The target is a bacterial protein with an HxlR-type helix-turn-helix domain, a fold associated with DNA binding. The binder is a nanobody, numbered sequentially along its chain rather than by an antibody scheme.

Target sequence: MLILRDASLGLTRFEQFRTSLGVAPNILTRRLKALTEGGLLKKVRYSKTPPRDEYQLTEAGRDFLPVLHVIAAWGRKHNGAGKISDLIDVETGAAIEPVVVDNKTNAPLGSRALRLVMPAN

Starting nanobody: QVQLVESGGGLVQAGGSLRLSCAASGFTSRNRVTWWYRQAPGKEREWVAAIHSVVGETWYADSVKGRFTISRDNAKNTVYLQMNSLKPEDTAVYYCNVNEEIKGGRFEEYWGQGTQVTVSA

Co-folded model of the target and the binder:
Amino acid sequence: MLILRDASLGLTRFEQFRTSLGVAPNILTRRLKALTEGGLLKKVRYSKTPPRDEYQLTEAGRDFLPVLHVIAAWGRKHNGAGKISDLIDVETGAAIEPVVVDNKTNAPLGSRALRLVMPAN
Amino acid sequence: QVQLVESGGGLVQAGGSLRLSCAASGFTSRNRVTWWYRQAPGKEREWVAAIHSVVGETWYADSVKGRFTISRDNAKNTVYLQMNSLKPEDTAVYYCNVNEEIKGGRFEEYWGQGTQVTVSA
Repeated sequence: MLILRDASLGLTRFEQFRTSLGVAPNILTRRLKALTEGGLLKKVRYSKTPPRDEYQLTEAGRDFLPVLHVIAAWGRKHNGAGKISDLIDVETGAAIEPVVVDNKTNAPLGSRALRLVMPAN
Repeated sequence: QVQLVESGGGLVQAGGSLRLSCAASGFTSRNRVTWWYRQAPGKEREWVAAIHSVVGETWYADSVKGRFTISRDNAKNTVYLQMNSLKPEDTAVYYCNVNEEIKGGRFEEYWGQGTQVTVSA
């Protein structure tokens, strides 16, 4: 979801997203609307005269970016070595391989037996 | 105080080159995008090129791709726009703009005063 990545870098305006993504205006309008209705972006007024709005990440939108990175890592491993963008540490140049761990134990998810507990009643 | 100062504008013949500079001071966040915009007489302001301060990703409008190059010197807090193969339609006031991430992941916009670029036939 490249819109959220661009927003995290400071792209906030329709024209900025359109140019970065190279998508048709009607497609971009639909995607921005969907992300806003989904609570990952919010419209923010940046000019009153004339009225102009921009799109900014919500906390939920920012928190979703690591999930997208894990999805991309899965895709690189199973479907597209060399076809999916790498995640790189800017300072070191090292490729980042995200992993999912339990917050309390730091154990990799799946290294221990797990079960789902359904909501009561 | 945030300050942005553009320089390097002037008069040049078609086919010539100019290098614009945007010197910045007073920013507190490293997550910033520097934009070059331009506004010709009687036209709306349009973006031209952008660069992220940390990630180094660049963006270009289609009308300038292959002719303009944006770059940065983080040690000097300066962003450059190298404009080659200039055309009369590139005549405009060129503005530096910065979107800086502030607390809470929101972005705030700052503008420079502008520098005139005139390209004679």

The site centres on the target's S8, L9, G10 and L11, where a helix runs into a loop, and extends to the helix bearing Q16, T19 and S20. All three nanobody CDRs and part of the framework make contact. Every structure and every effect on binding described here is computed, not measured. Each candidate is compared with the baseline, the best design up to that point.

## Candidate 1: G105N

The CDR3 swap G105N is predicted to be harmless, with no clear gain. Glycine only grazes the target's R62, whereas asparagine rests against it and forms a hydrogen bond. The binder's E101 also gains a salt bridge to R62. These additions bring no evident benefit, and the baseline keeps glycine.

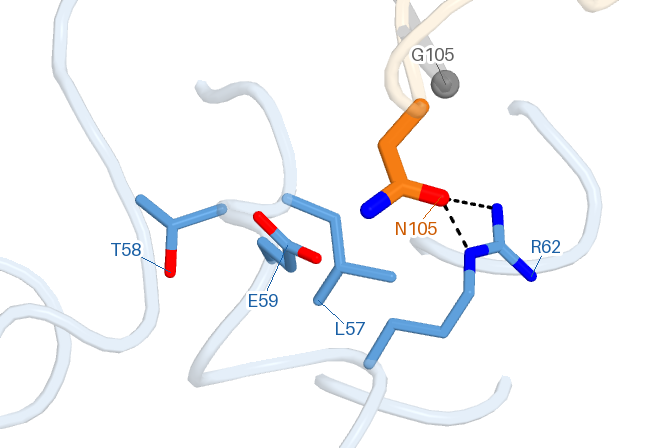
G105N near the target's L57, T58, E59 and R62, with the old side chain gray, the new one orange and target residues blue. Here and below, any dashes link polar atoms that lie close in one sampled model; the description keeps to bonds found in a majority of the models.

## Candidate 2: W35F

W35F, in CDR1, gives a better predicted binder and becomes the baseline. Tryptophan lies against the target's L11 and Q16, while phenylalanine retains only Q16. Elsewhere, the backbone of the binder's G105 gains a hydrogen bond to the target's R62. The smaller ring may let the nanobody settle more comfortably.

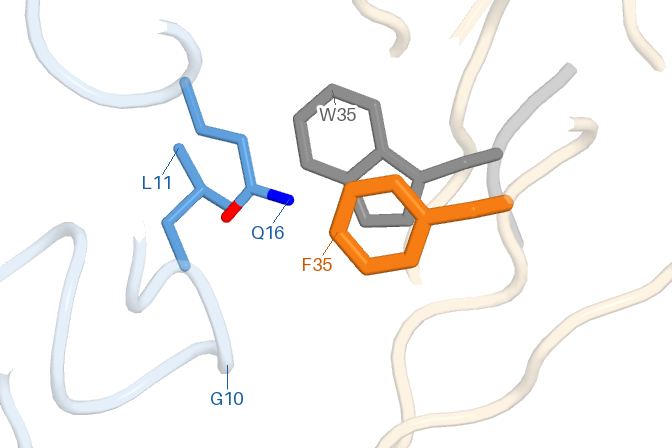
W35F beside the target's G10, L11 and Q16.

## Candidate 3: N31I and F35W

Together, the CDR1 swaps N31I and F35W are predicted to be very harmful. The binder's N31 had hydrogen-bonded to the backbone of the target's S8, and F35 had touched Q16, but the candidate cannot be placed reliably. Restoring tryptophan makes this the starting design plus N31I, which implicates isoleucine. Its branched, nonpolar side chain may fit poorly beside exposed backbone. Neither swap is kept.

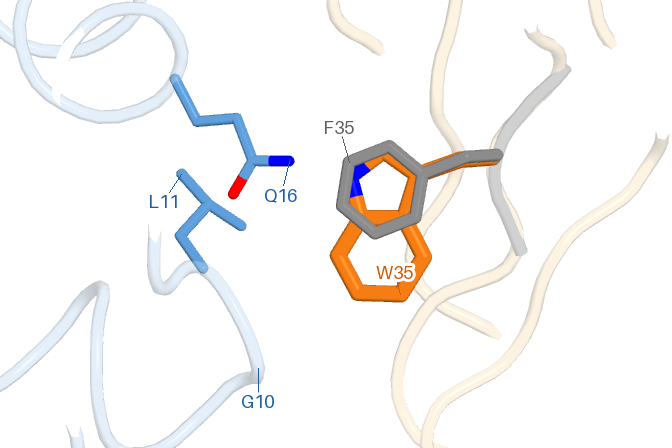
F35W overlaid on the earlier design's pose, near the target's G10, L11 and Q16.

## Candidate 4: F35H and F107L

Combining F35H with the CDR3 swap F107L has a strongly negative predicted effect, and both are dropped. In the baseline, F35 meets the target's Q16 and F107 covers S8, L9 and G10. Histidine makes the first position more polar, and leucine removes the flat ring from the second. No dependable binding arrangement emerges, and either swap could be responsible.

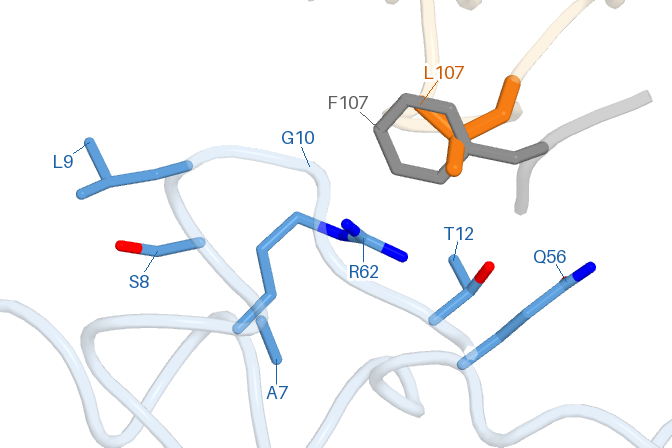
F107L with the target's A7 to G10, T12, Q56 and R62.

## Candidate 5: R30N

For R30N in CDR1, the predicted effect is neutral, so arginine stays. Its starting salt bridge with the target's E91 has already faded to a glancing contact in the baseline. Asparagine makes no lasting contact, and the backbone hydrogen bond from the binder's G105 to the target's R62 disappears. Neither interaction seems to contribute much.

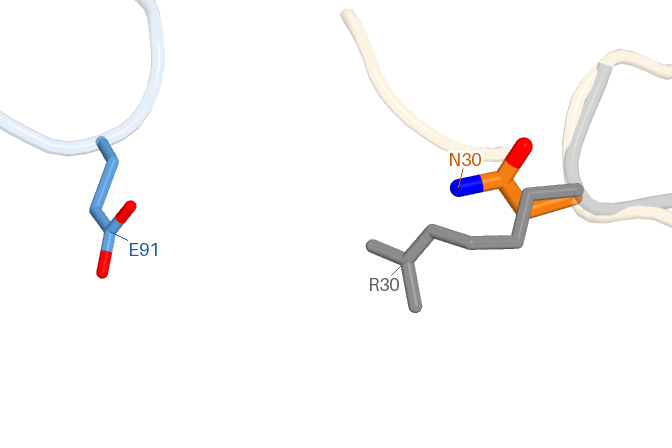
R30N and the target's E91.

## Candidate 6: N99W and F107G

The CDR3 pair N99W and F107G makes a far poorer predicted binder and is set aside. N99 had hydrogen-bonded to the backbone of the target's G10, with F107 lying over the same stretch. One swap puts a bulky ring in place of a small amide, while the other removes a side chain entirely. The model finds no convincing placement, and the two effects cannot be separated.

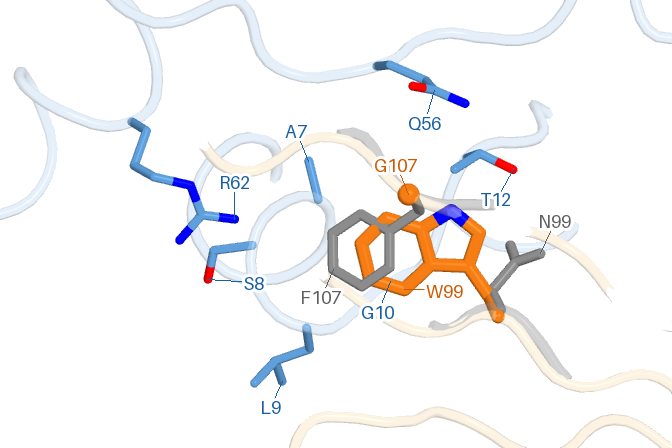
F107G and N99W superposed on the earlier design's pose, with the target's A7 to G10, T12, Q56 and R62.

## Candidate 7: G105A

G105A is predicted to be helpful and joins the baseline. Alanine trades glycine's backbone hydrogen bond to the target's R62 for side-chain packing against it. The binder's F35 now reaches the target's L11, while framework E44 meets the target's P50 and framework D62 forms a salt bridge with R18. The binder's N31 loses its hydrogen bond to S8, so that bond appears dispensable. The added methyl may fill a small space or steady CDR3, though the gain could also come from the wider adjustment.

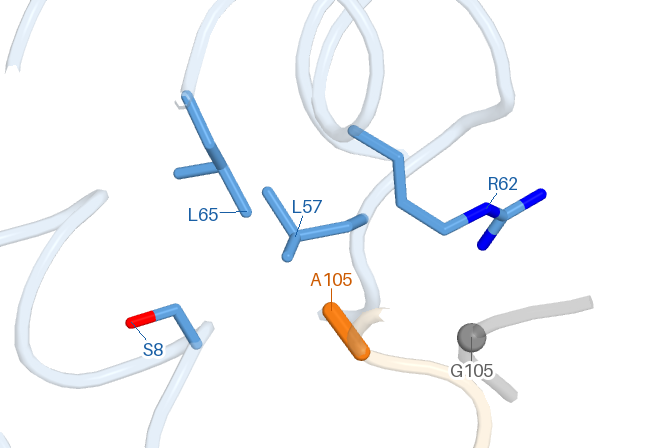
G105A, with the old binder laid onto the new pose, near the target's S8, L57, R62 and L65.

## Candidate 8: N99G and E101D

With N99G and E101D in CDR3, the predicted effect is sharply negative, and the baseline stands. The resulting complex is too uncertain to interpret. N99 had bonded to the backbone of the target's G10, whereas E101 only brushed S8. Losing the amide is the more obvious suspect, but shortening the acidic side chain may also matter.

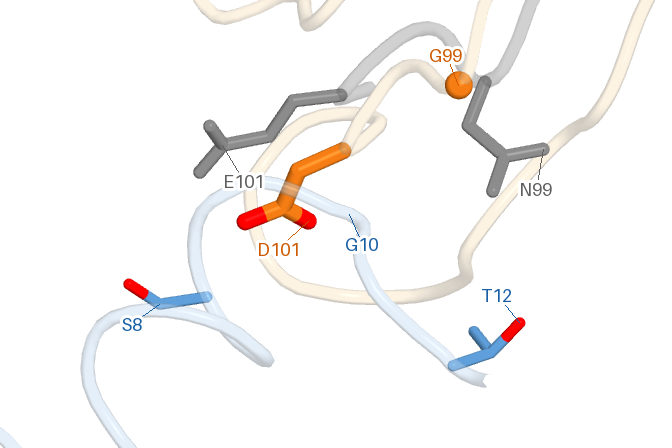
N99G and E101D near the target's S8, G10 and T12.

## Candidate 9: R106F

R106F, also in CDR3, is predicted to be harmless but no improvement, and is not adopted. Arginine lies against the target's R62 despite their shared positive charge. Phenylalanine preserves the contact without the repulsion. The similar result suggests that packing may count for more here than relieving that repulsion.

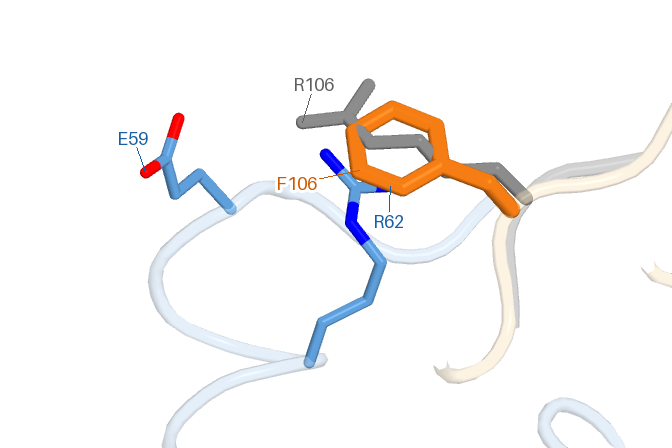
R106F beside the target's E59 and R62.

## Candidate 10: E101N and E109Y

The CDR3 swaps E101N and E109Y yield a better predicted binder, and both carry forward. Position 101 skims the target's S8 before and after. E109, whose starting salt bridge with the target's R13 has dwindled to a faint contact, gives way to a tyrosine that rests on Q56 in a target strand. That ring contact is a plausible source of the gain, but the pair also removes two negative charges, and neither swap is tested alone.

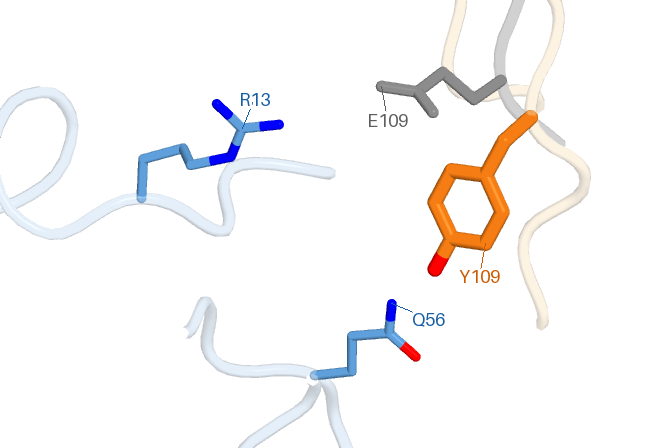
E109Y with the target's R13 and Q56.

## Candidate 11: G104D and R106D

Placing G104D and R106D in CDR3 is predicted to be severely harmful, so neither is retained. In this baseline, R106 forms a salt bridge with the target's E59 and leans on R62. Aspartate loses the bridge and scarcely reaches R62, while D104 makes only marginal contact with R62 and L65. The binder's N31 picks up the target's V90, but its E44 loses contact with R52. Acids might seem natural partners for R62, yet these probably offer too little packing and may be repelled by E59.

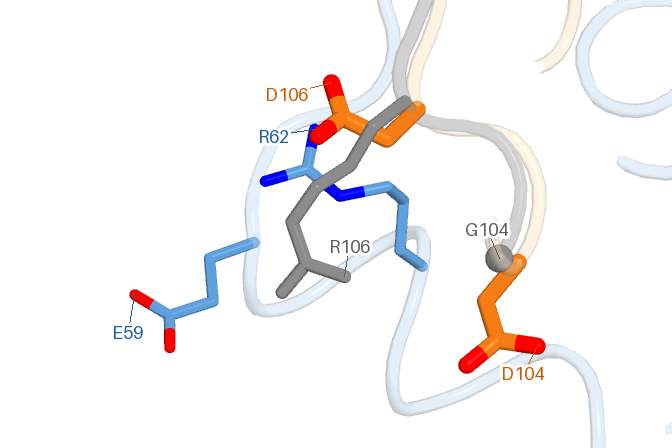
R106D and G104D near the target's E59 and R62.

## Candidate 12: A105L

A105L is a poorer predicted binder, and alanine remains. Alanine touches only the target's R62, whereas leucine also reaches S8, L57 and L65. The extra contacts do not explain the decline. One possibility is that leucine is too large to occupy this space without strain.

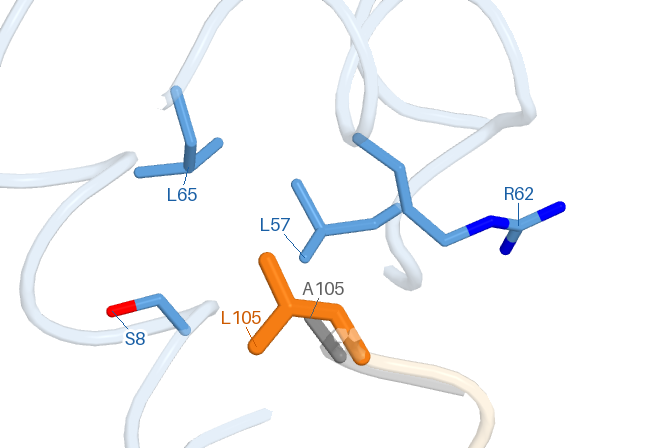
A105L among the target's S8, L57, R62 and L65.

## Candidate 13: W59Y

The predicted effect of W59Y in CDR2 is negative, leaving the baseline unchanged. Tryptophan spans the target's L9, L11 and S20 and hydrogen-bonds to S20. Tyrosine still touches L11 and S20 but loses both L9 and the bond. The binder's E57 also loses its salt bridge to the target's R5, and its D62 comes near the like-charged E15. New contacts from the binder's E44 to S47 and A105 to S8 apparently fail to compensate. Tryptophan's broad ring and NH donor seem better matched to this patch.

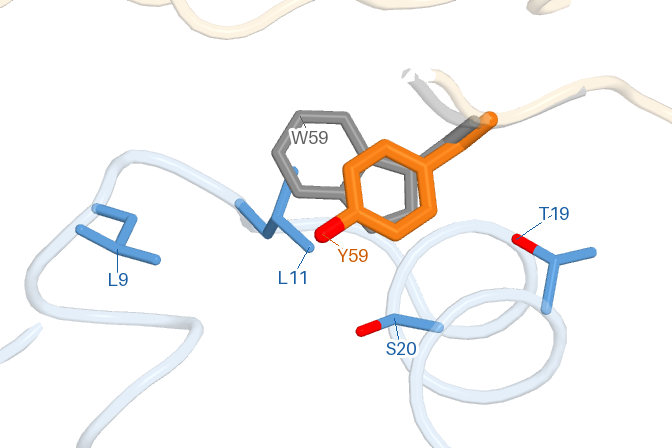
W59Y against the target's L9, L11, T19 and S20.

## Candidate 14: N31W and F107L

N31W with F107L is predicted to be highly harmful, and the pair is discarded. The binder's N31 had only a slight contact with the target's V90, while F107 covered S8 to G10. No trustworthy pose remains. Both positions have featured in earlier setbacks, so added bulk at 31 and the missing ring at 107 are each plausible causes.

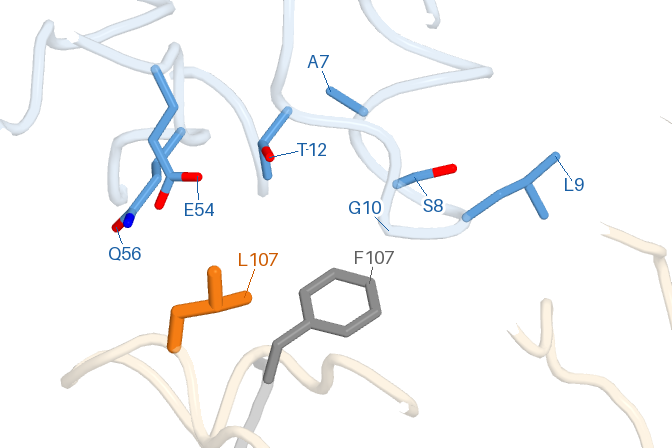
F107L near the target's A7 to G10, T12, E54 and Q56.

## Candidate 15: F107E

On its own, F107E produces a much poorer predicted binder and is not kept. Phenylalanine's contact with the target's S8, L9 and G10 gives way to a complex that cannot be modelled with confidence. This single swap isolates position 107. Glycine leaves the target's backbone exposed, and a flat ring probably covers it far better than a flexible, charged side chain can.

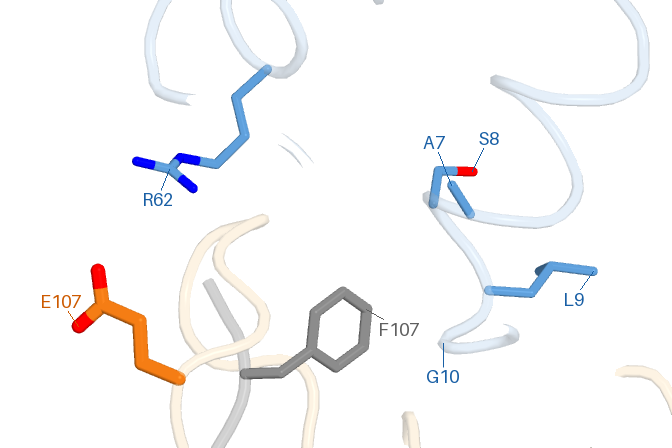
F107E placed on the earlier design's pose, with the target's A7 to G10 and R62.

## What the target favors

The best design is candidate 10, which carries W35F, E101N, G105A and E109Y. It is a far better predicted binder than the start, although confidence in its interface is moderate.

Final nanobody: QVQLVESGGGLVQAGGSLRLSCAASGFTSRNRVTFWYRQAPGKEREWVAAIHSVVGETWYADSVKGRFTISRDNAKNTVYLQMNSLKPEDTAVYYCNVNENIKGARFEYYWGQGTQVTVSA

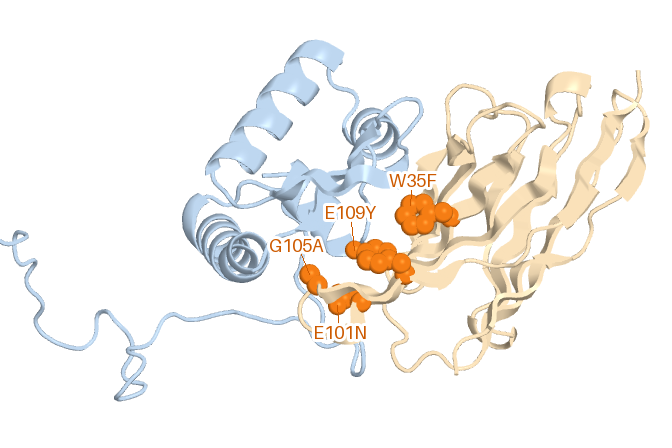
The final complex, with the target pale blue, the binder pale orange and side chains that differ from the start as orange spheres.

The predictions favor aromatic coverage of the target's S8 to L11 stretch and the neighboring helix. On the binder, that means phenylalanine at 107 over S8 to G10, tryptophan at 59 reaching L9, L11 and S20, and phenylalanine rather than tryptophan at 35 beside L11 and Q16. N99 is worth preserving for its bond to the G10 backbone, though it is only ever changed alongside another residue.

Near the target's R62, the models prefer alanine at binder position 105 and accept arginine or phenylalanine at 106. Tyrosine at 109, against the target's Q56, is favored in combination with asparagine at 101. The framework adds salt bridges from E44 to the target's R52 and from D62 to R18, whose individual value is untested.

The predictions argue against replacing F107, especially with an acid, and against tyrosine at 59, leucine at 105, paired aspartates at 104 and 106, and probably large hydrophobic residues at 31. Fit appears to matter more than simply adding contacts.